Biochemist: The target is a penicillinase repressor from Lachnospiraceae, possibly just one domain of it. Its sequence is: MKKISESEQEIMMAIWNAENKNSITASYLEEVFGEKKGWKKTSILTFLSRLVEKGYLSCEKNGKSNFYEPIVSYEEFSRRESKHILDKLYRNSLKNFVVSLYDGDELSRQDVKELREFLDEISTKSEEE

The starting design is a 63-residue minibinder: SSMEKKAARALKVLEKDFTPSEIVILMDFFIREFKKSNFNGKFSKKLLKLFEEMKKLAQKKMQ

The predicted pose of the binder on its target:
């Protein structure tokens, strides 16, 4: 699977969350990202071109506009990426994540122990695959 | 809620090393694995509620 940048991943997340995945244009993404991210249309077009080249999107011209459609589904992407994200969690953040949950109200000590057991199981399973 | 507050605290810890989109992917993975391994009730459903709430909060941060 070809690796994508953080910006490319944000584009893909927006496309996967869109109500109509078959009518995605650069103008739509400019509306999504223009104010909050300050991304210009030219940058969005660059990201889209890279995603097409990497096999994440198809592009079809219809009239004056290019329409983009996901080739890689969110489920397929997330399944493949979860191993890398999980490894990063175990290296950097796991202890602090678990410690943040030690509070006697909603999650008992037993619930947190079960979380640790669950995380150990999925870590062992990941190594075997 | 008290679970929402706990999820927000845990989310802040993860945000030191992860983007909101990475956290959504991680929570989706946990939810899928929890459902696969917990069909017989081995683990508390409170864990599922925690993961779902963290996903919801991370999704809001993507907007």
């Amino acid at each position: 699977m070809k690796k994508i940048s953080e910006s490319e991943q944000e584009i893909m997340m927006a496309i996967w969350n869109a109500e109509n995945k078959n009518s995605i244009t650069a103008s739509y993404l400019e509306e999504v990202f223009g104010e909050k991210k300050g991304w210009k249309k030219t940058s969005i077009l660059t990201f889209l071109s890279r995603l097409v080249e990497k096999g994440y999107l198809s592009c079809e011209k219809n009239g004056k506009s290019n329409f983009y459609e996901p080739i890689v589904s969110y489920e397929e992407f997330s399944r493949r990426e979860s191993k890398h994200i999980l490894d990063k969690l175990y290296r950097n953040s796991l202890k602090n994540f678990v410690v943040s949950l030690y509070d006697g109200d909603e999650l008992s000590r037993q619930d947190v122990k079960e979380l640790r057991e669950f995380l150990d199981e999925i870590s062992t399973k990941s190594e075997e695959e | 809620s008290s679970m929402e507050k706990k999820a927000a605290r845990a989310l802040k810890v993860l945000e030191k090393d992860f983007t909101p989109s990475e956290i959504v992917i991680l929570m989706d993975f946990f939810i899928r694995e929890f459902k696969k391994s917990n069909f017989n009730g081995k683990f508390s459903k409170k864990l599922l509620k925690l993961f779902e709430e963290m996903k919801k909060l991370a999704q809001k941060k993507m907007q």

How does it sit on the target?

Structural biologist: The structures and binding effects are all computed by evaluating modelled interfaces, and none is measured. The binder has three helices. Helix 1 lies against target Asn96, Phe97 and Leu101. Helix 2 runs from target Gln9 and Tyr74 past Ile85 and Leu86 to Phe118 and Ile122, while helix 3 meets target Leu115, Phe118 and Phe97. We compare each mutant with the template, meaning the best design so far.

Biochemist: Binder Glu22 rests against target Ile85. Is E22Q expected to increase affinity?

Structural biologist: No, little change is expected. Gln22 still touches Ile85, and binder Ser21 picks up target Met13. Removing the charge while keeping the length seems to accomplish little.

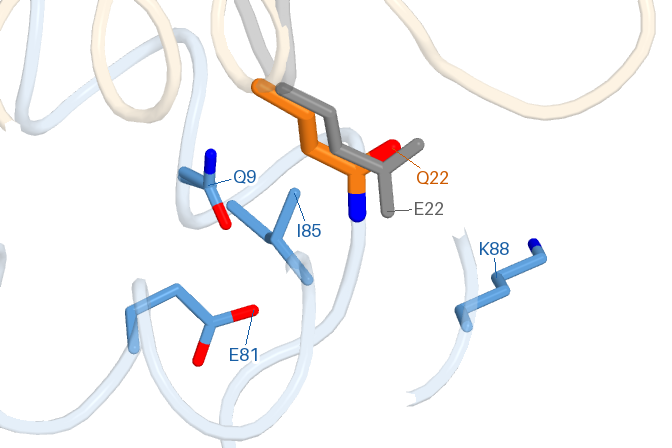
E22Q near target Gln9, Glu81, Ile85 and Lys88, with the old side chain gray, the new one orange and target residues blue. Only one of the repeated predictions is pictured each time, with dashes for its possible hydrogen bonds; a bond that most other predictions lack is treated as absent in the text.

Biochemist: Suppose we introduce F34E, where the binder's ring touches target Phe118. What happens to binding?

Structural biologist: Probably little change at all. Glu34 has no steady partner, and neighboring hydrophobic contacts rearrange. Other binder side chains also cover Phe118, which may make this ring dispensable.

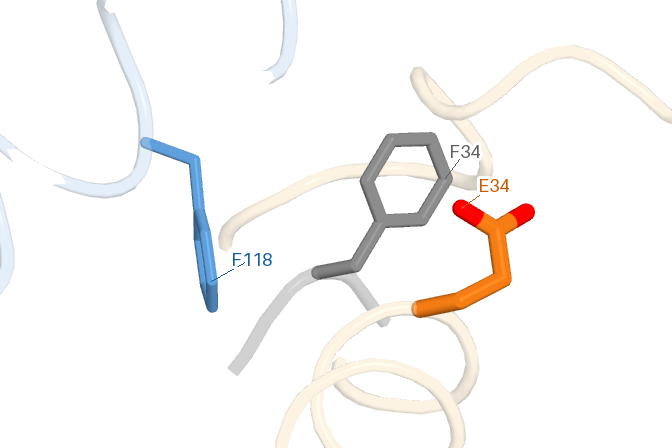
F34E beside target Phe118.

Biochemist: Back to binder Glu22, against target Ile85. If I order E22N, should it bind better or worse?

Structural biologist: Better, by the prediction, and it becomes the template. Asn22 keeps the Ile85 contact and adds a hydrogen bond to target Gln9. Since glutamine makes no such bond, the shorter reach probably positions the amide more suitably.

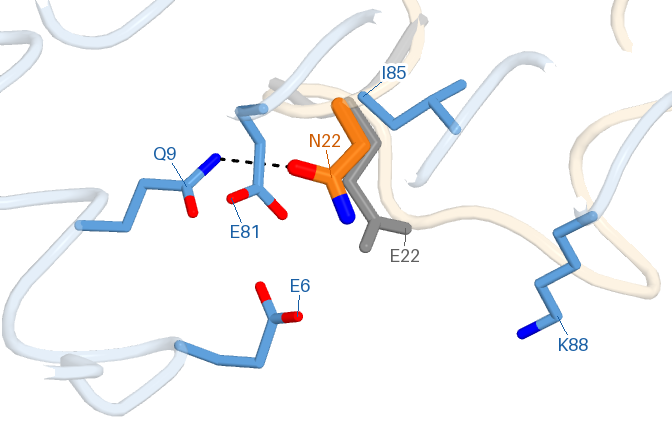
E22N among target Glu6, Gln9, Glu81, Ile85 and Lys88.

Biochemist: Binder Val24 touches target Met13. Does V24A make a weaker binder?

Structural biologist: No, predicted binding is about unchanged. Ala24 loses its hold on Met13, so that small hydrophobic contact seems to contribute little.

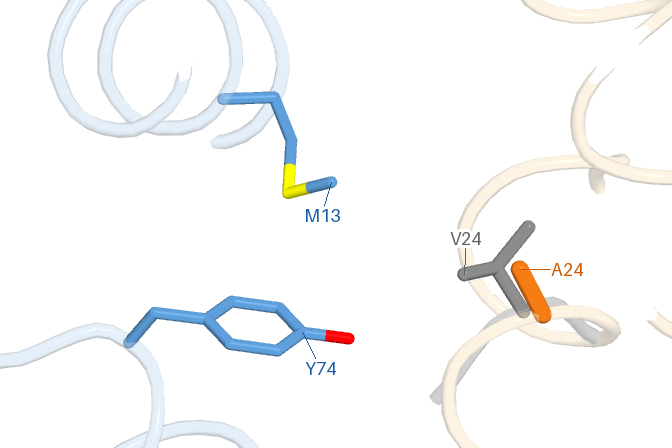
V24A near target Met13 and Tyr74.

Biochemist: Binder Asn22 now bonds to target Gln9 and touches Ile85. Is N22M expected to raise affinity?

Structural biologist: No, a decrease is expected. Met22 still meets Ile85, but the bond to Gln9 is gone. Glutamate, glutamine and methionine all touch Ile85 without that bond, which suggests it is asparagine's advantage.

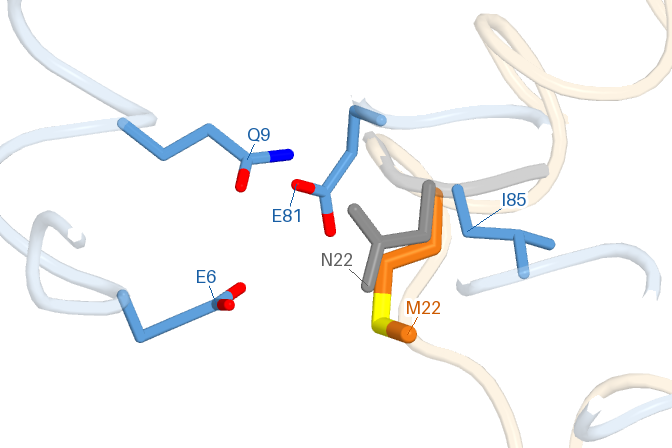
N22M among target Glu6, Gln9, Glu81 and Ile85.

Biochemist: Binder Asp28 hydrogen-bonds to target Tyr74, and binder Phe30 nestles among target Leu86, Phe118, Leu119 and Ile122. What would D28Y+F30M do?

Structural biologist: Binding would probably weaken a great deal. Tyr28 touches Tyr74 without the hydrogen bond, and Met30 retains only Leu119. A flexible methionine may fill that hydrophobic hollow poorly, but I can't divide the blame between the substitutions.

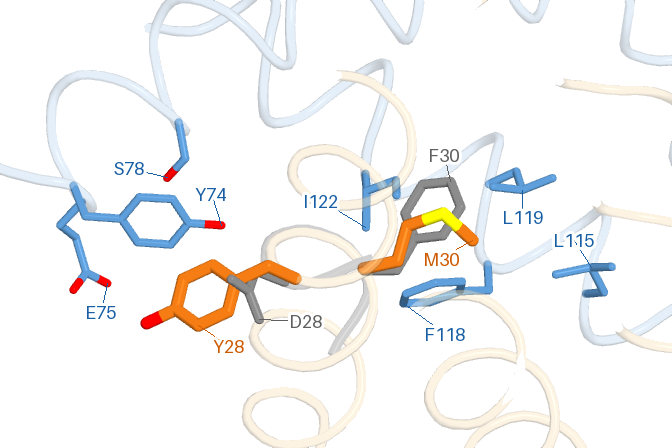
D28Y+F30M with target Tyr74, Leu115, Phe118, Leu119 and Ile122.

Biochemist: Binder Leu26 lies against target Ile85 and Leu86. Would L26D bind better or worse?

Structural biologist: Far worse, in the prediction. Asp26 keeps only Ile85, and the binder shifts on the target. Pressing a carboxylate against hydrophobic side chains likely costs it water without offering a polar partner.

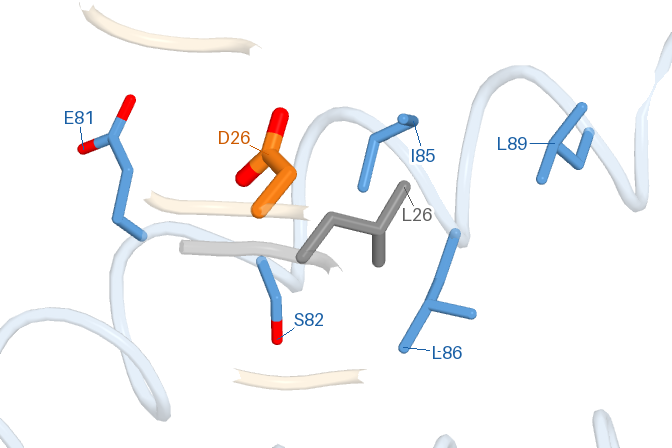
L26D near target Ser82, Ile85, Leu86 and Leu89.

Biochemist: Binder Ile25 fits among target Tyr74, Phe77, Ser78, Ser82 and Ile85, next to Leu26 on target Ile85 and Leu86. Does I25Y+L26M weaken binding?

Structural biologist: Yes, it is predicted to be much weaker. Tyr25 reaches target Met13 and bonds to Gln9, while binder Ser21 and Asn22 lose their own bonds to Gln9. Met26 loses Leu86. The large ring may displace useful neighbors, though either substitution could be responsible.

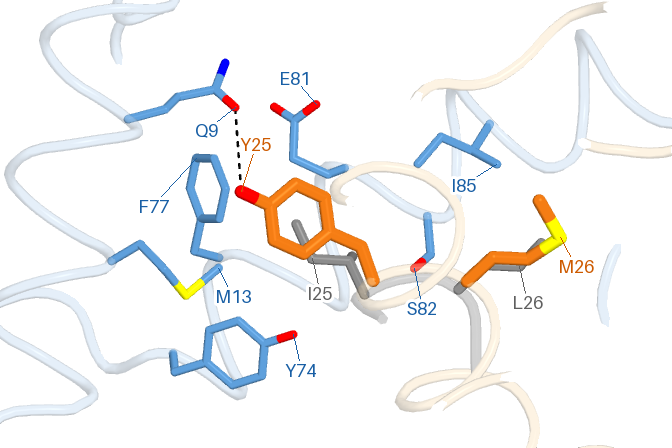
I25Y+L26M with target Gln9, Met13, Tyr74, Phe77 and Ile85.

Biochemist: Binder Arg9 touches target Ser100 and forms a salt bridge with Asp103. Is R9D expected to improve affinity?

Structural biologist: No, essentially no change is expected, although Asp9 makes no lasting contact. Perhaps water competes so well for this salt bridge that it is worth little.

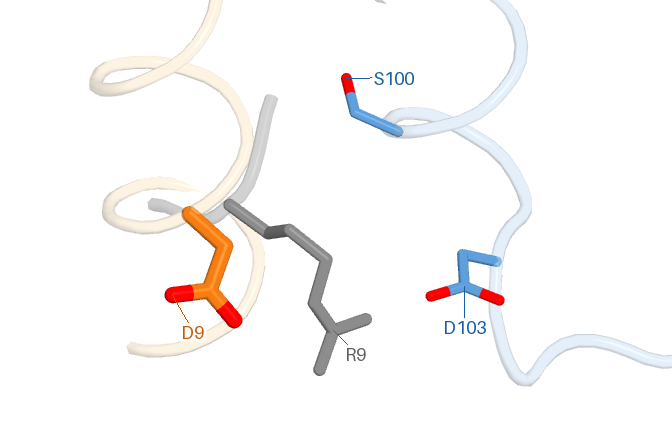
R9D near target Ser100 and Asp103.

Biochemist: Binder Met3 touches target Glu106, and Thr19, in a binder loop, touches target Glu6. Suppose we make M3I+T19P?

Structural biologist: Binding would likely improve, and this becomes the template. Ile3 has no steady target contact, and Pro19 stays against Glu6. Binder Lys6 trades hydrogen bonds to the target backbone for a salt bridge with Asp111, while binder Arg9 gains backbone bonds at target Ser100 and Leu101. Proline might stiffen the loop before helix 2, but neither substitution can be credited alone.

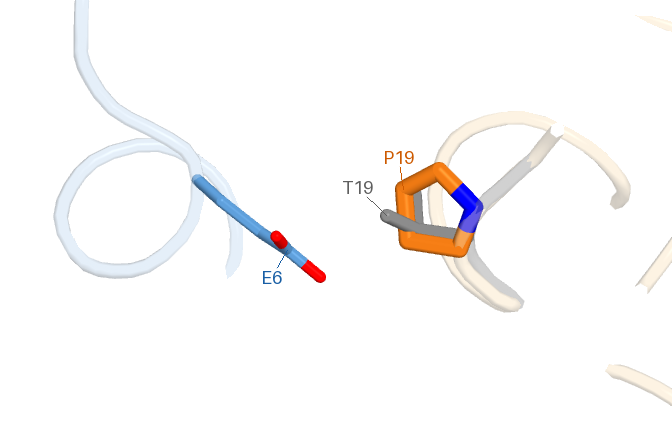
T19P beside target Glu6.

Biochemist: Binder Asp28 bonds to target Tyr74, and binder Leu47 rests on target Leu115 and Phe118. Is D28P+L47F better or worse?

Structural biologist: Worse, as modelled. Pro28 only grazes Tyr74. Phe47 keeps Leu115 but exchanges Phe118 for target Leu107 and Asp111. Proline could strain helix 2, or the ring could fit poorly, and this pair can't tell us which.

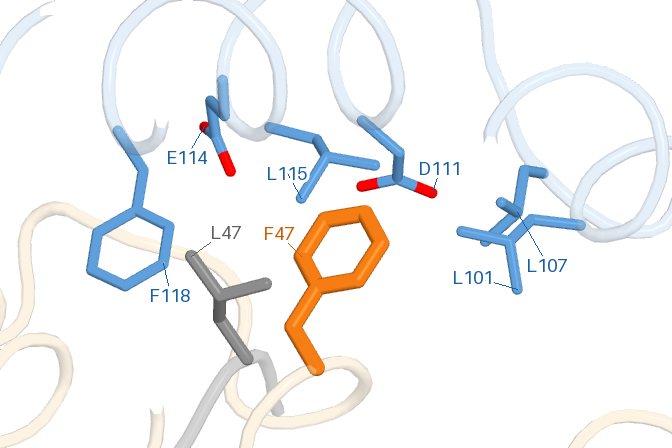
D28P+L47F, showing position 47 near target Leu107, Asp111, Leu115 and Phe118.

Biochemist: Binder Ser2 has no steady contact in this template. Does S2K make a weaker binder?

Structural biologist: Yes, weaker binding is predicted. Lys2 forms a salt bridge with target Asp105, but binder Lys6 loses its bridge to Asp111, and binder Arg9 its bonds to Ser100 and Leu101. The new pairing may come at the expense of helix 1's existing arrangement.

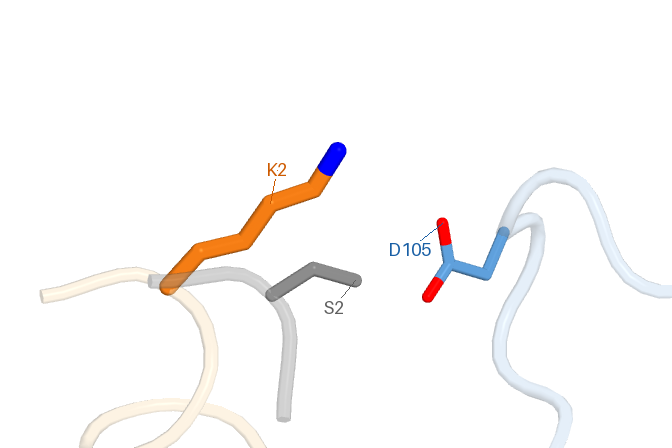
S2K beside target Asp105.

Biochemist: Binder Ile25 sits by target Tyr74, Phe77 and Ile85, and binder Phe30 among target Leu86, Phe97, Phe118, Leu119 and Ile122. Is I25Y+F30R expected to increase affinity?

Structural biologist: No, a large decrease is expected, and the binder docks differently. Tyr25 touches only target Met13 and Tyr74. Arg30 finds polar partners in target Arg79, Ser82 and Glu121, keeping just Leu86 from the old hollow. Disturbing both hydrophobic sites together probably undermines the original fit.

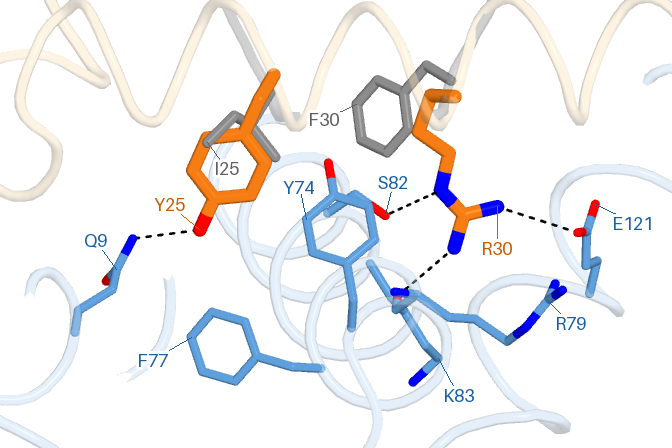
I25Y+F30R with target Tyr74, Phe77, Arg79, Ser82 and Glu121, the old binder overlaid on the new pose.

Biochemist: Suppose Ile25, in that same niche, changes along with binder Arg32, which only brushes target Ser78 and Arg79. What would I25M+R32Y do?

Structural biologist: Binding would probably weaken sharply. Met25 spreads toward target Gln9, Met13 and Glu81 but leaves Ser82 and Ile85, and Tyr32 finds no steady partner. Every mutant replacing Ile25 so far fares badly, hinting that its compact, branched shape matters, though each carries a second substitution.

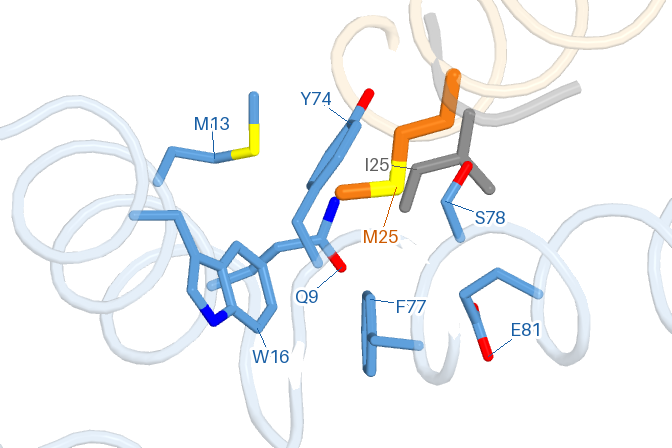
I25M among target Gln9, Met13, Tyr74, Phe77, Ser78 and Glu81.

Biochemist: Binder Phe18 covers target Ile85, Lys88 and Leu89, and binder Phe51 meets target Leu115 and Phe118. Would F18L+F51V be an upgrade or a downgrade?

Structural biologist: A large downgrade in predicted binding. Leu18 keeps only Ile85, and Val51 no longer holds the target. Both remain hydrophobic, so lost size and shape are the likely trouble, at one site or both.

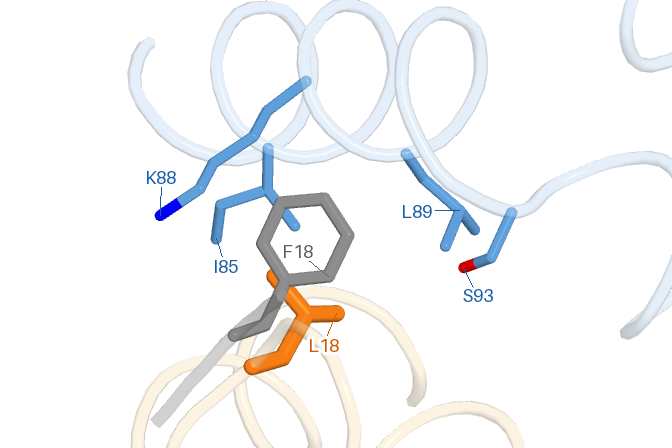
F18L near target Ile85, Lys88, Leu89 and Ser93.

Biochemist: Binder Val13 touches target Asn96 and Phe97. Does V13I weaken binding?

Structural biologist: Yes, it is predicted to. Ile13 keeps Phe97 but swaps Asn96 for Ser100, and binder Arg9 loses its bond to target Leu101. The extra carbon may crowd helix 1, though the contacts give no clear explanation.

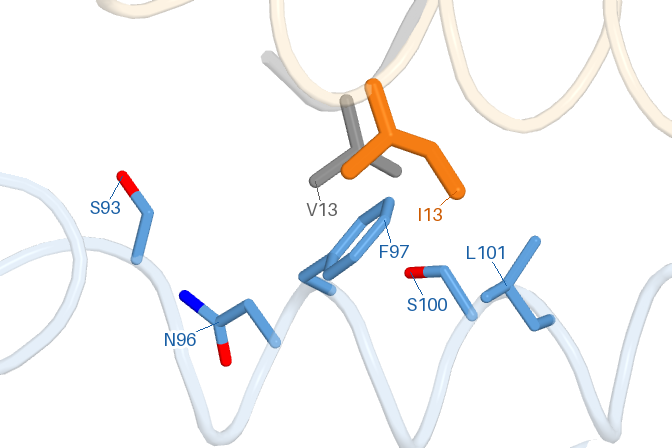
V13I near target Asn96, Phe97, Ser100 and Leu101.

Biochemist: In this template, binder Leu26 leans on target Ile85. Is L26T expected to increase affinity?

Structural biologist: No, a decrease is expected. Thr26 touches target Ser82 and Ile85, but the binder shifts and its Leu14 loses target Phe97. Like aspartate, threonine is shorter and more polar than leucine, so it probably supports helix 2 less well on this hydrophobic patch.

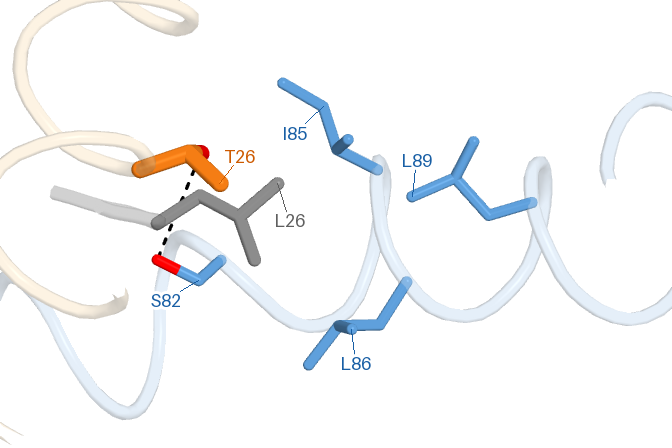
L26T near target Ser82, Ile85, Leu86 and Leu89.

Biochemist: Binder Phe29 rests against target Ser82. What would happen with F29G?

Structural biologist: Binding would likely improve, and this becomes the template. Gly29 hardly touches Ser82, but binder Ile25 gains target Met13, Leu26 regains target Leu86, and Arg32 hydrogen-bonds to target Ser78. Glycine usually destabilizes a helix, yet removing the ring may let this one settle more snugly against the target.

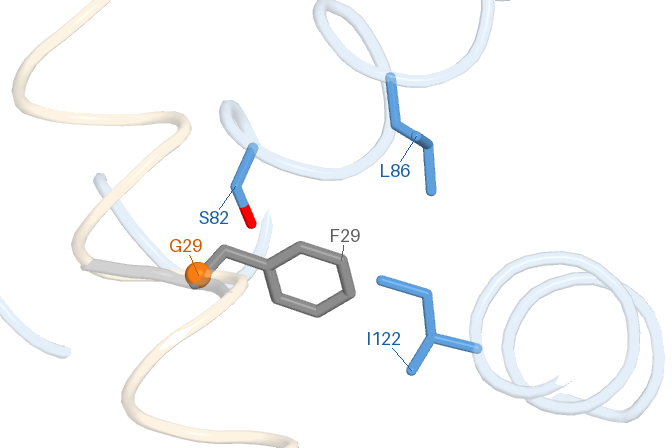
F29G near target Ser82, Leu86 and Ile122.

Biochemist: Phe39, in a binder loop, touches target Phe118 and Glu121. Would F39R bind better or worse?

Structural biologist: Neither, the prediction is about the same, so the template stays. Arg39 forms no steady contact, even with Glu121. As with Phe34, other binder residues covering Phe118 may make this ring expendable.

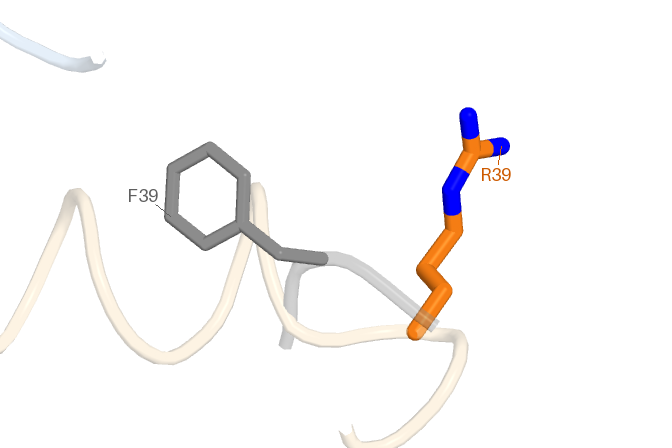
F39R with the old binder overlaid on the new pose and no target residue close enough to draw.

Biochemist: Which design comes out best overall?

Structural biologist: The one carrying M3I+T19P+E22N+F29G. It is predicted to bind far better than the start, with a confidently modelled interface. Its sequence is: SSIEKKAARALKVLEKDFPPSNIVILMDGFIREFKKSNFNGKFSKKLLKLFEEMKKLAQKKMQ

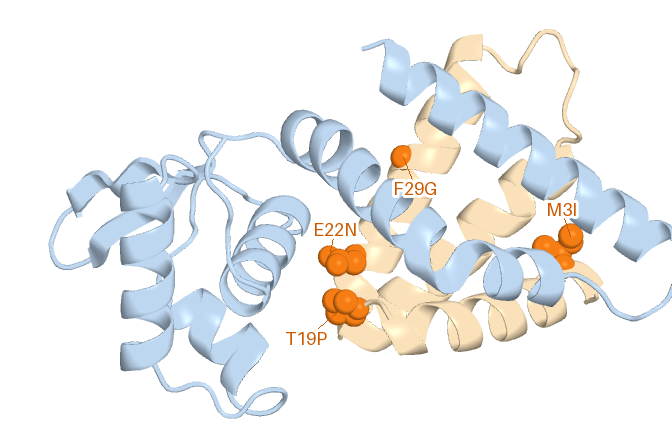
The whole final complex, with the target pale blue, the binder pale orange and side chains that differ from the start as orange spheres.

Biochemist: So what does this target want from a binder?

Structural biologist: The predictions favor well-fitted hydrophobic side chains, centered on helix 2. Binder Leu26 belongs against target Ile85 and Leu86, and Val13 is preferred to isoleucine beside target Phe97. Paired substitutions also argue, less decisively, for Ile25 by target Tyr74 and Phe77, Phe30 in the hollow between target Leu86 and Phe118, Phe18 over target Leu89, and Leu47 and Phe51 on target Leu115.

Around that core, they favor a short amide at binder position 22 to bond with target Gln9, and glycine over a bulky ring at 29, facing target Ser82. Ile3 and Pro19 are supported only as a pair, and Asp28 on target Tyr74 is tentatively worth keeping. Binder positions 9, 24, 34 and 39 each tolerate the substitution tried.

They disfavor short polar residues at binder position 26, lysine at 2, and probably bulk at 25 or charge at 30. Above all, they warn against gaining a salt bridge or hydrogen bond at the cost of the fit around it.